The starting design was an antibody Fv that sat, mostly through its heavy-chain loops, on a loop and the flanking helices of an Lrp/AsnC family transcriptional regulator from Halobacteria. All structures and binding outcomes here were computed, not measured. Numbering runs sequentially along each chain.

Target: MDMANIRLNDADEAILQHLRDGRVTAAFLAKRTDWEREYLTQRLIRLDEHDLVQNLEGVGLYELLDEPVQA

Starting design: VH: QVQLQQSGPRLVRPSQTLSLTCAISGDSSTVKGLLWSWIRQSPSRGLEWLGRTYKDDPDLNYYAVSVKSRITVNPDTSRNQFTLQLNSVTPEDTALYYCARSSGNKDAGFASFYWGQGTLVTVSS VL: QSALTQPASVSGSPGQSITISCTGTSSDIGRYNYVSWYQQHPDKAPKVLLYDVSKRASGVSSRFSGSKSGNTASLTISGLQAEDQADYHCSSVDSSMLPVFGGGTKLTVL

This is the structural model for those sequences.
């Protein structure tokens, strides 16, 4: 498995935590976290670019593809 | 009430750097990832988005293609302010410059809800 | 030239309804629901009216409504009033999720 080697911040960790429970949208995450929807959208796009998550059908519904190797 | 107060010089010579500061006050929001933007307005181009940064992620910056090679937007999260630096200006950079911020309502998306008072910057010899 | 196309001017009489269009492409308005509308009176900063196509910002009258169909978003102002005379700007995001604006529309209330 080729894990993405990117730096994660607190918002990324919150996103990944929720993705372990199922698919999410940025709007859903905004209701469950302290982060603004637009910012979460940008972090989701970055995670998708690194193959950690996938934007299903390009409609902003994300699912977890791979979990980063992290302590 | 959220207020955005702009400061900076109004006259800049060609080839110099335009620098503006936007200080945000009256904000009681605890929302993270607030979007901080610079937008300018001229008769020939209307409103033109220039760039944005995020209060809580100073390394995540986006710039309009038209100015990408010359622009820097820097947040100062501890002082709740951010700056615009536009290098190598020409008379075509003469415009009314605004800073703006997102709502802090976690559902408001990409809209700019709070705007500074505007700074008319003239680039002339 | 603007990434989004708006009519240069529109006019209406008090009490009428008017609609201002904002046309983009399948890569911006046709792809995303991030359409915003701003009202700008002379010598004032823009003020957000609508976001996410049809949601009203706090304190904005229900006389302002928004919609989109295909690549065109619309702002409708019902019960037109003298104070509605202003410039109106639409905004969306492009294919890179960067903000783009329309050229603006001057509304005259006759």

Target E36 took hydrogen bonds from heavy-chain S102 and the G104 backbone, while target E38 met heavy-chain L35, R52, Y54 and F110. Heavy-chain K32 paired its backbone with the target loop, and light-chain D52 formed a salt bridge with target R37. This design served as the current lead until something beat it.

The first mutant combined heavy-chain G33H and light-chain D52E. The glycine had only grazed target W35, E36 and Y39, while the aspartate held target R37. In silico, affinity declined relative to the current lead. No reliable pose emerged, so neither replacement could be singled out.

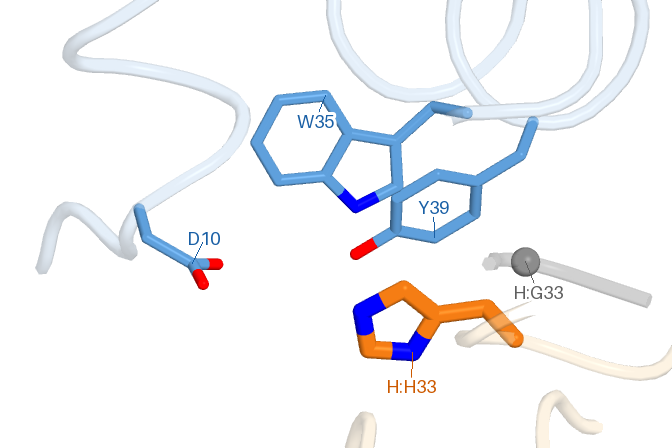
Heavy-chain G33H near target D10, W35 and Y39, with the old side chain gray, the new one orange and target residues blue. Each close-up shows one of several predicted models, with close polar atoms joined by dashes; the text follows the consensus of the predictions, so the two can differ.

Next came heavy-chain D57Y with light-chain M97V. The aspartate had hydrogen-bonded to target Y39 and formed a salt bridge with R43; the methionine had brushed target T41, Q42 and I45. Predicted affinity increased, and both replacements were carried forward. The tyrosine lay against target D10, W35 and Y39, hydrogen-bonding to the first two, while the valine rested on target I45 and bonded to Q42 through its backbone. Heavy-chain D59 took over the salt bridge, and heavy-chain L60 reached target Q42 and R43. Covering more surface while keeping that arginine paired probably helped, though the credit could not be divided.

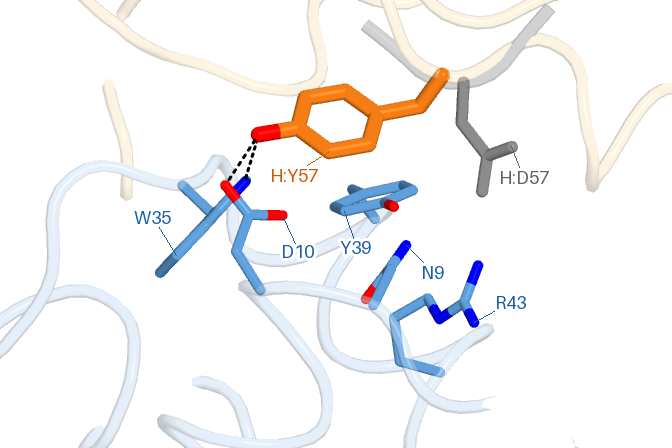
Heavy-chain D57Y with target N9, D10, W35, Y39 and R43.

Heavy-chain K32L and Y57I replaced the lysine lying along target D34 and W35, and the newly installed tyrosine. Modelled binding was greatly diminished, with no dependable pose. Isoleucine cannot supply tyrosine's side-chain hydrogen bonds, a plausible cost, but the leucine may also have contributed.

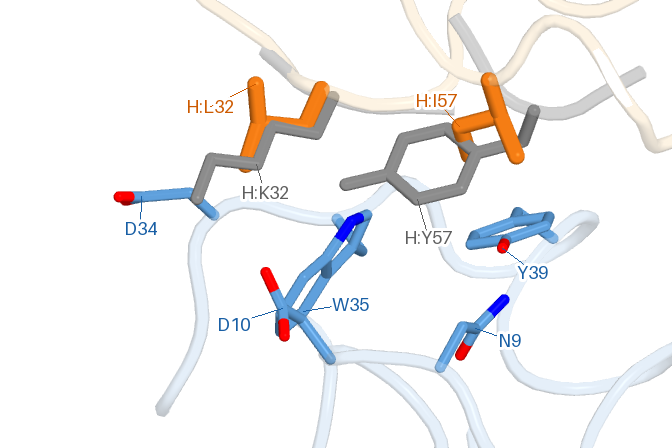
Heavy-chain K32L and Y57I with target N9, D10, D34, W35 and Y39.

Heavy-chain L34I and Y54N changed a leucine that scarcely reached target E36 and a tyrosine that hydrogen-bonded to target E38 while leaning on E38 and Y39. This mutant was dropped, predicted to bind far worse. Its placement was uncertain. Asparagine was probably too short to do both of the tyrosine's jobs, although it was never tested alone.

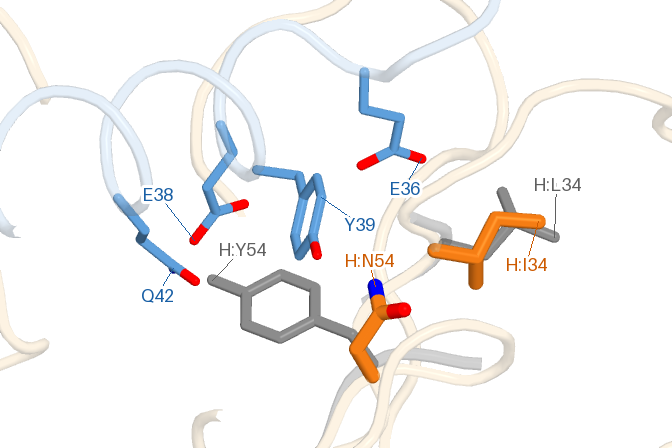
Heavy-chain Y54N and L34I with target E36, E38, Y39 and Q42.

Heavy-chain L34K then put a positive charge at that marginal contact with target E36. Affinity was expected to fall steeply, and the current lead stayed. There was no trustworthy pose to explain why; a nearby opposite charge was evidently not enough in this sequence.

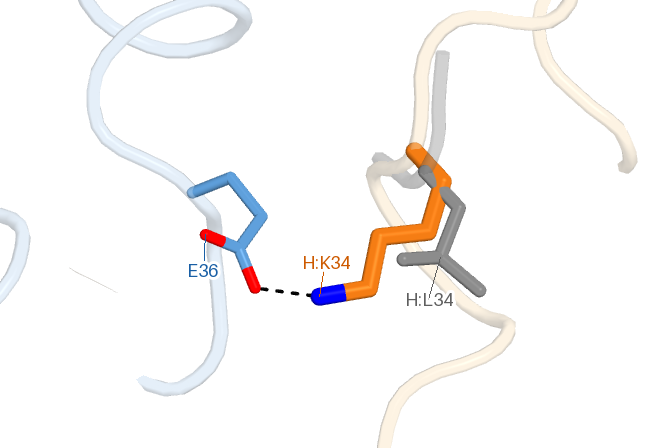
Heavy-chain L34K with target E36.

Heavy-chain L35S replaced a leucine that by now only skimmed target E36 and E38. Computed affinity improved, making this the current lead. The serine hydrogen-bonded to target E38, and heavy-chain Y54 gained contact with target Q42. A small hydroxyl likely suited the carboxylate better than a hydrocarbon that could offer it no polar partner.

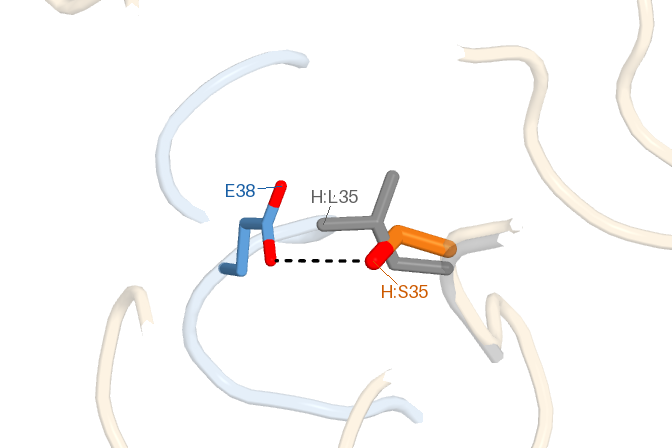
Heavy-chain L35S with target E38.

The following mutant carried heavy-chain L60I and K106F. The leucine had touched target Y39, Q42 and R43; the lysine had rested on target A30 and D34 and hydrogen-bonded to the backbones of T33 and R37. In silico, affinity fell far below the current lead's. The isoleucine kept only target Y39, and the phenylalanine added contact with target W35 but lost both hydrogen bonds. The extra aromatic surface apparently could not cover the combined losses.

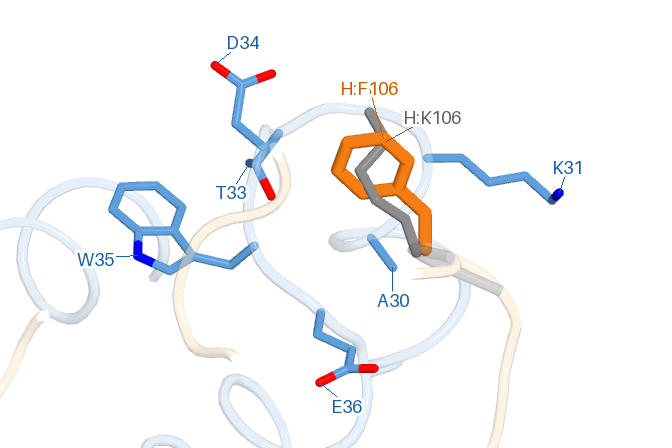
Heavy-chain K106F with target A30, K31, T33, D34, W35 and E36.

Heavy-chain S102H replaced the serine that hydrogen-bonded to target E36. Predicted affinity decreased sharply. The histidine still bonded to that glutamate and also pressed against it, and other contacts appeared, although heavy-chain Y54 lost target Q42. The contacts did not explain so large a drop; crowding by the ring was one possibility.

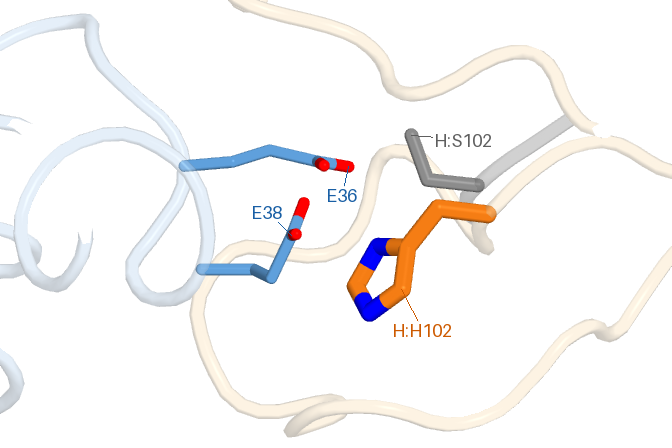
Heavy-chain S102H with target E36 and E38.

Heavy-chain Y57D and G104D came together. The tyrosine had covered target N9, D10, W35 and Y39, and the glycine backbone had bonded to target E36. Modelled binding was much diminished. The restored aspartate bonded to target N9 and Y39 and reclaimed R43, while heavy-chain D59 lost its salt bridge. Heavy-chain D104 made no lasting contact. Both the missing ring and an acid placed near target E36 could have hurt.

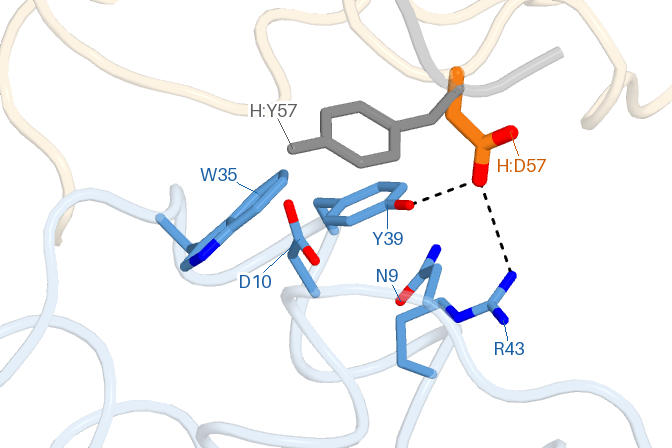
Heavy-chain Y57D with target N9, D10, W35, Y39 and R43.

Heavy-chain G109K added a long side chain where glycine had hardly met target R37 and E38. It was discarded, with far weaker binding predicted. The lysine lay against target R37 instead of pairing with the glutamate, so repulsion between positive charges was a likely cause, perhaps along with bulk.

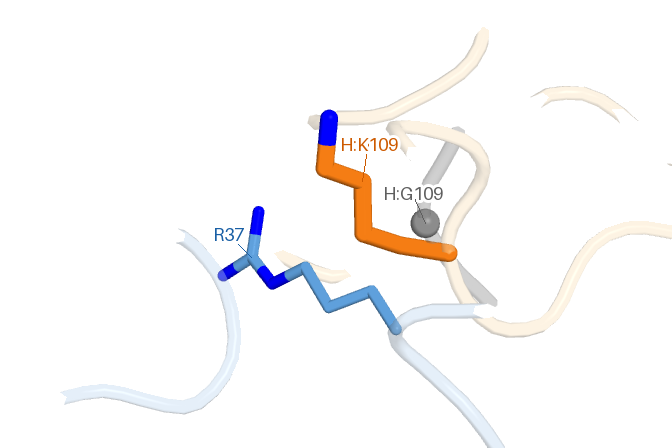
Heavy-chain G109K with target R37.

Heavy-chain K32W replaced the lysine that paired backbones with target D34 and E36 and lay on D34 and W35. Affinity was expected to decrease. The tryptophan kept all those contacts, but heavy-chain Y54 and L60 both lost target Q42. The larger ring may have shifted how the antibody sat.

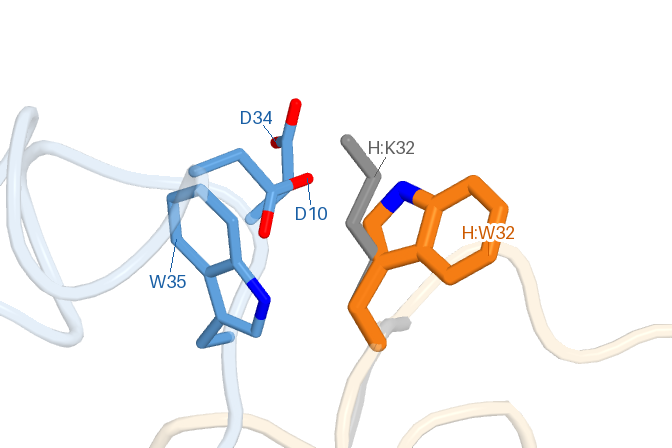
Heavy-chain K32W with target D10, D34 and W35.

Heavy-chain L34K was then tried on the current lead, where the leucine still only grazed target E36. Computed affinity improved, and the replacement was kept. The lysine made no salt bridge with the target and remained marginal; heavy-chain V31 gained target W35, while heavy-chain Y57 eased off target D10. Those changes offered little explanation. The sole difference from the earlier L34K mutant was the neighbouring heavy-chain L35S, which may have let the loop accommodate lysine and benefit from the acidic surface nearby.

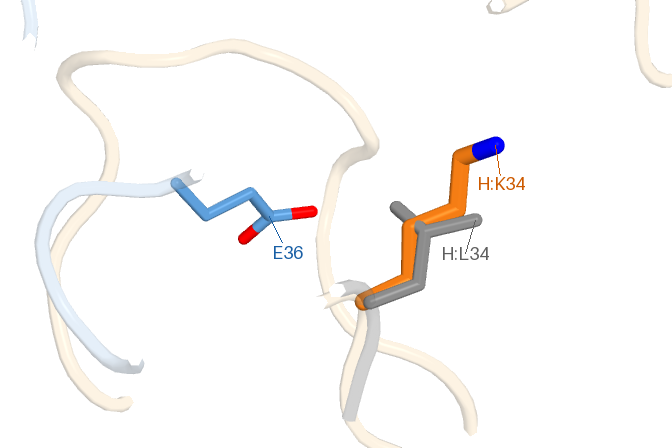
Heavy-chain L34K beside target E36.

Heavy-chain R52L and G109R changed two light contacts, the arginine's with target E38 and Q42 and the glycine's with target R37 and E38. In silico, affinity declined severely, and no convincing pose was found. A positive charge near target R37 may again have been costly, as may removing one near target E38.

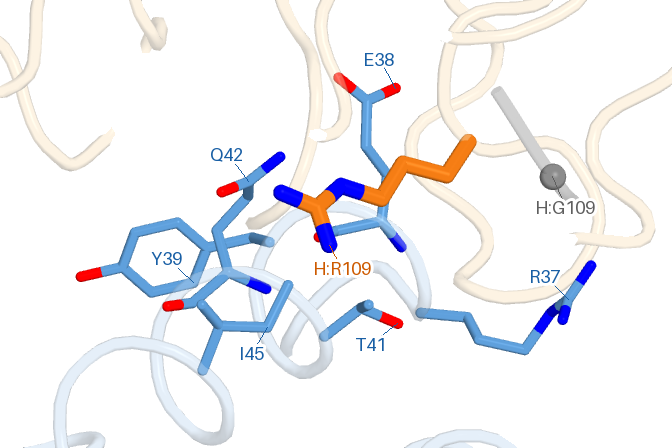
Heavy-chain G109R laid onto the earlier design's pose, with target R37, E38, Y39, T41, Q42 and I45.

Heavy-chain V31L and F110Y enlarged a valine touching target W35 and E36 and a phenylalanine touching target E38 and T41. Predicted affinity dropped far below the current lead's. The complex could not be placed reliably; perhaps one or both sites lacked room for even a small addition.

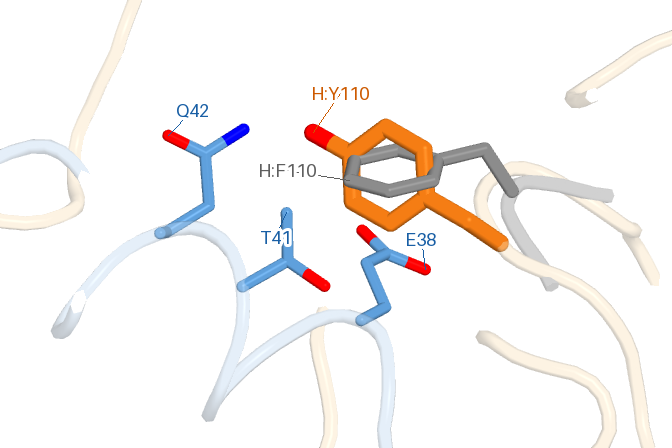
Heavy-chain F110Y laid onto the earlier design's pose, with target E38, T41 and Q42.

Heavy-chain Y54K and G109T replaced the tyrosine on target E38 and Y39 and the glycine beside target R37 and E38. Modelled binding was strongly diminished, with no clear pose to inspect. Lysine's charge may have been a poor substitute for the ring and hydroxyl, or threonine may not have fitted where glycine did.

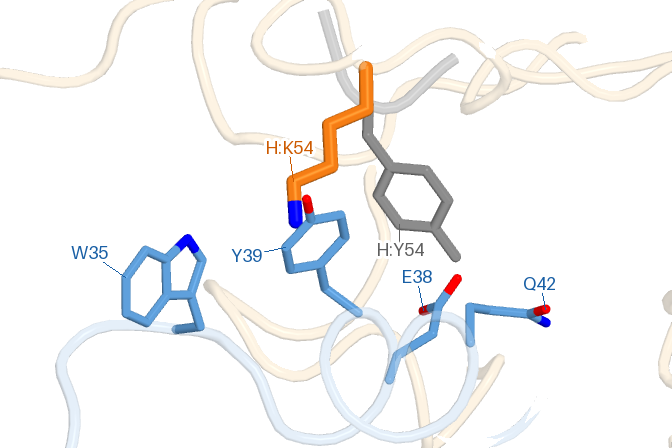
Heavy-chain Y54K laid onto the earlier design's pose, with target W35, E38, Y39 and Q42.

Heavy-chain S102T added a methyl group to the serine bonded to target E36. It was predicted to bind worse and was set aside. The threonine barely reached that glutamate, and heavy-chain S35 lost its bond to target E38. Together with the histidine result, this suggested a site that needed small size as well as a hydrogen-bond donor.

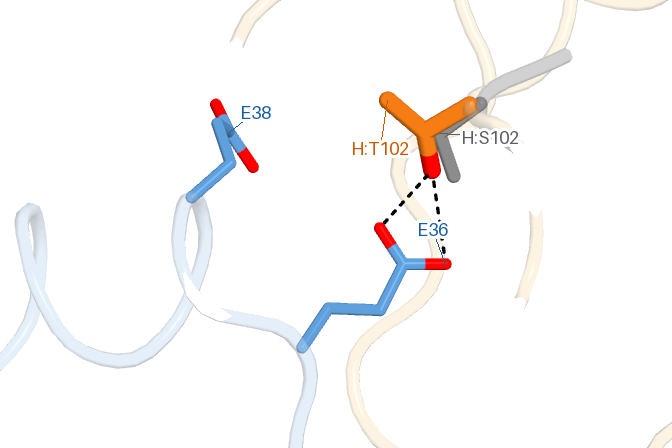
Heavy-chain S102T with target E36 and E38.

The best design overall carried heavy-chain L34K, L35S and D57Y plus light-chain M97V. It had a confidently modelled interface and was predicted to bind far better than the start.

Final design: VH: QVQLQQSGPRLVRPSQTLSLTCAISGDSSTVKGKSWSWIRQSPSRGLEWLGRTYKDYPDLNYYAVSVKSRITVNPDTSRNQFTLQLNSVTPEDTALYYCARSSGNKDAGFASFYWGQGTLVTVSS VL: QSALTQPASVSGSPGQSITISCTGTSSDIGRYNYVSWYQQHPDKAPKVLLYDVSKRASGVSSRFSGSKSGNTASLTISGLQAEDQADYHCSSVDSSVLPVFGGGTKLTVL

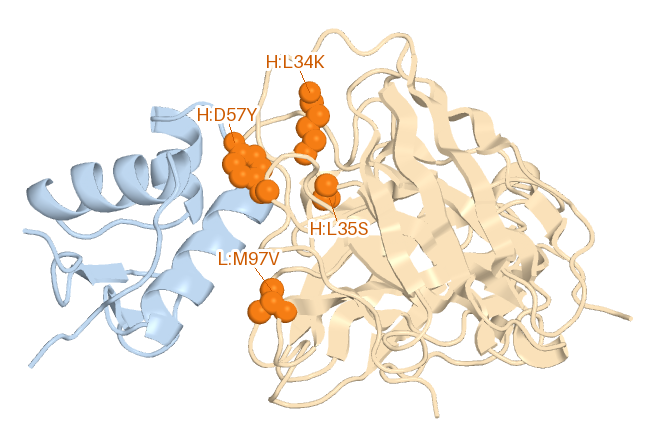
The final complex, with the target pale blue, the binder pale orange and side chains differing from the start as orange spheres.

For this target, the predictions favored small, neutral donors at the central glutamates: heavy-chain S102 and the G104 backbone for target E36, and heavy-chain S35 for target E38. They favored aromatic cover around that centre, with heavy-chain Y54 and F110 at target E38 and heavy-chain Y57 across target W35 and Y39. Heavy-chain K32 and K106 held the target backbone, heavy-chain V31 and L60 and light-chain V97 supplied aliphatic contacts, and acids met the arginines: heavy-chain D59 at target R43 and R46, light-chain D52 at target R37. Many of these positions were changed only in pairs, or never, so their individual needs remained less certain.

The predictions disfavored enlarging heavy-chain S102, putting tryptophan at heavy-chain 32, and placing a positive side chain at heavy-chain 109 beside target R37. They favored lysine at heavy-chain 34 only once serine sat next to it.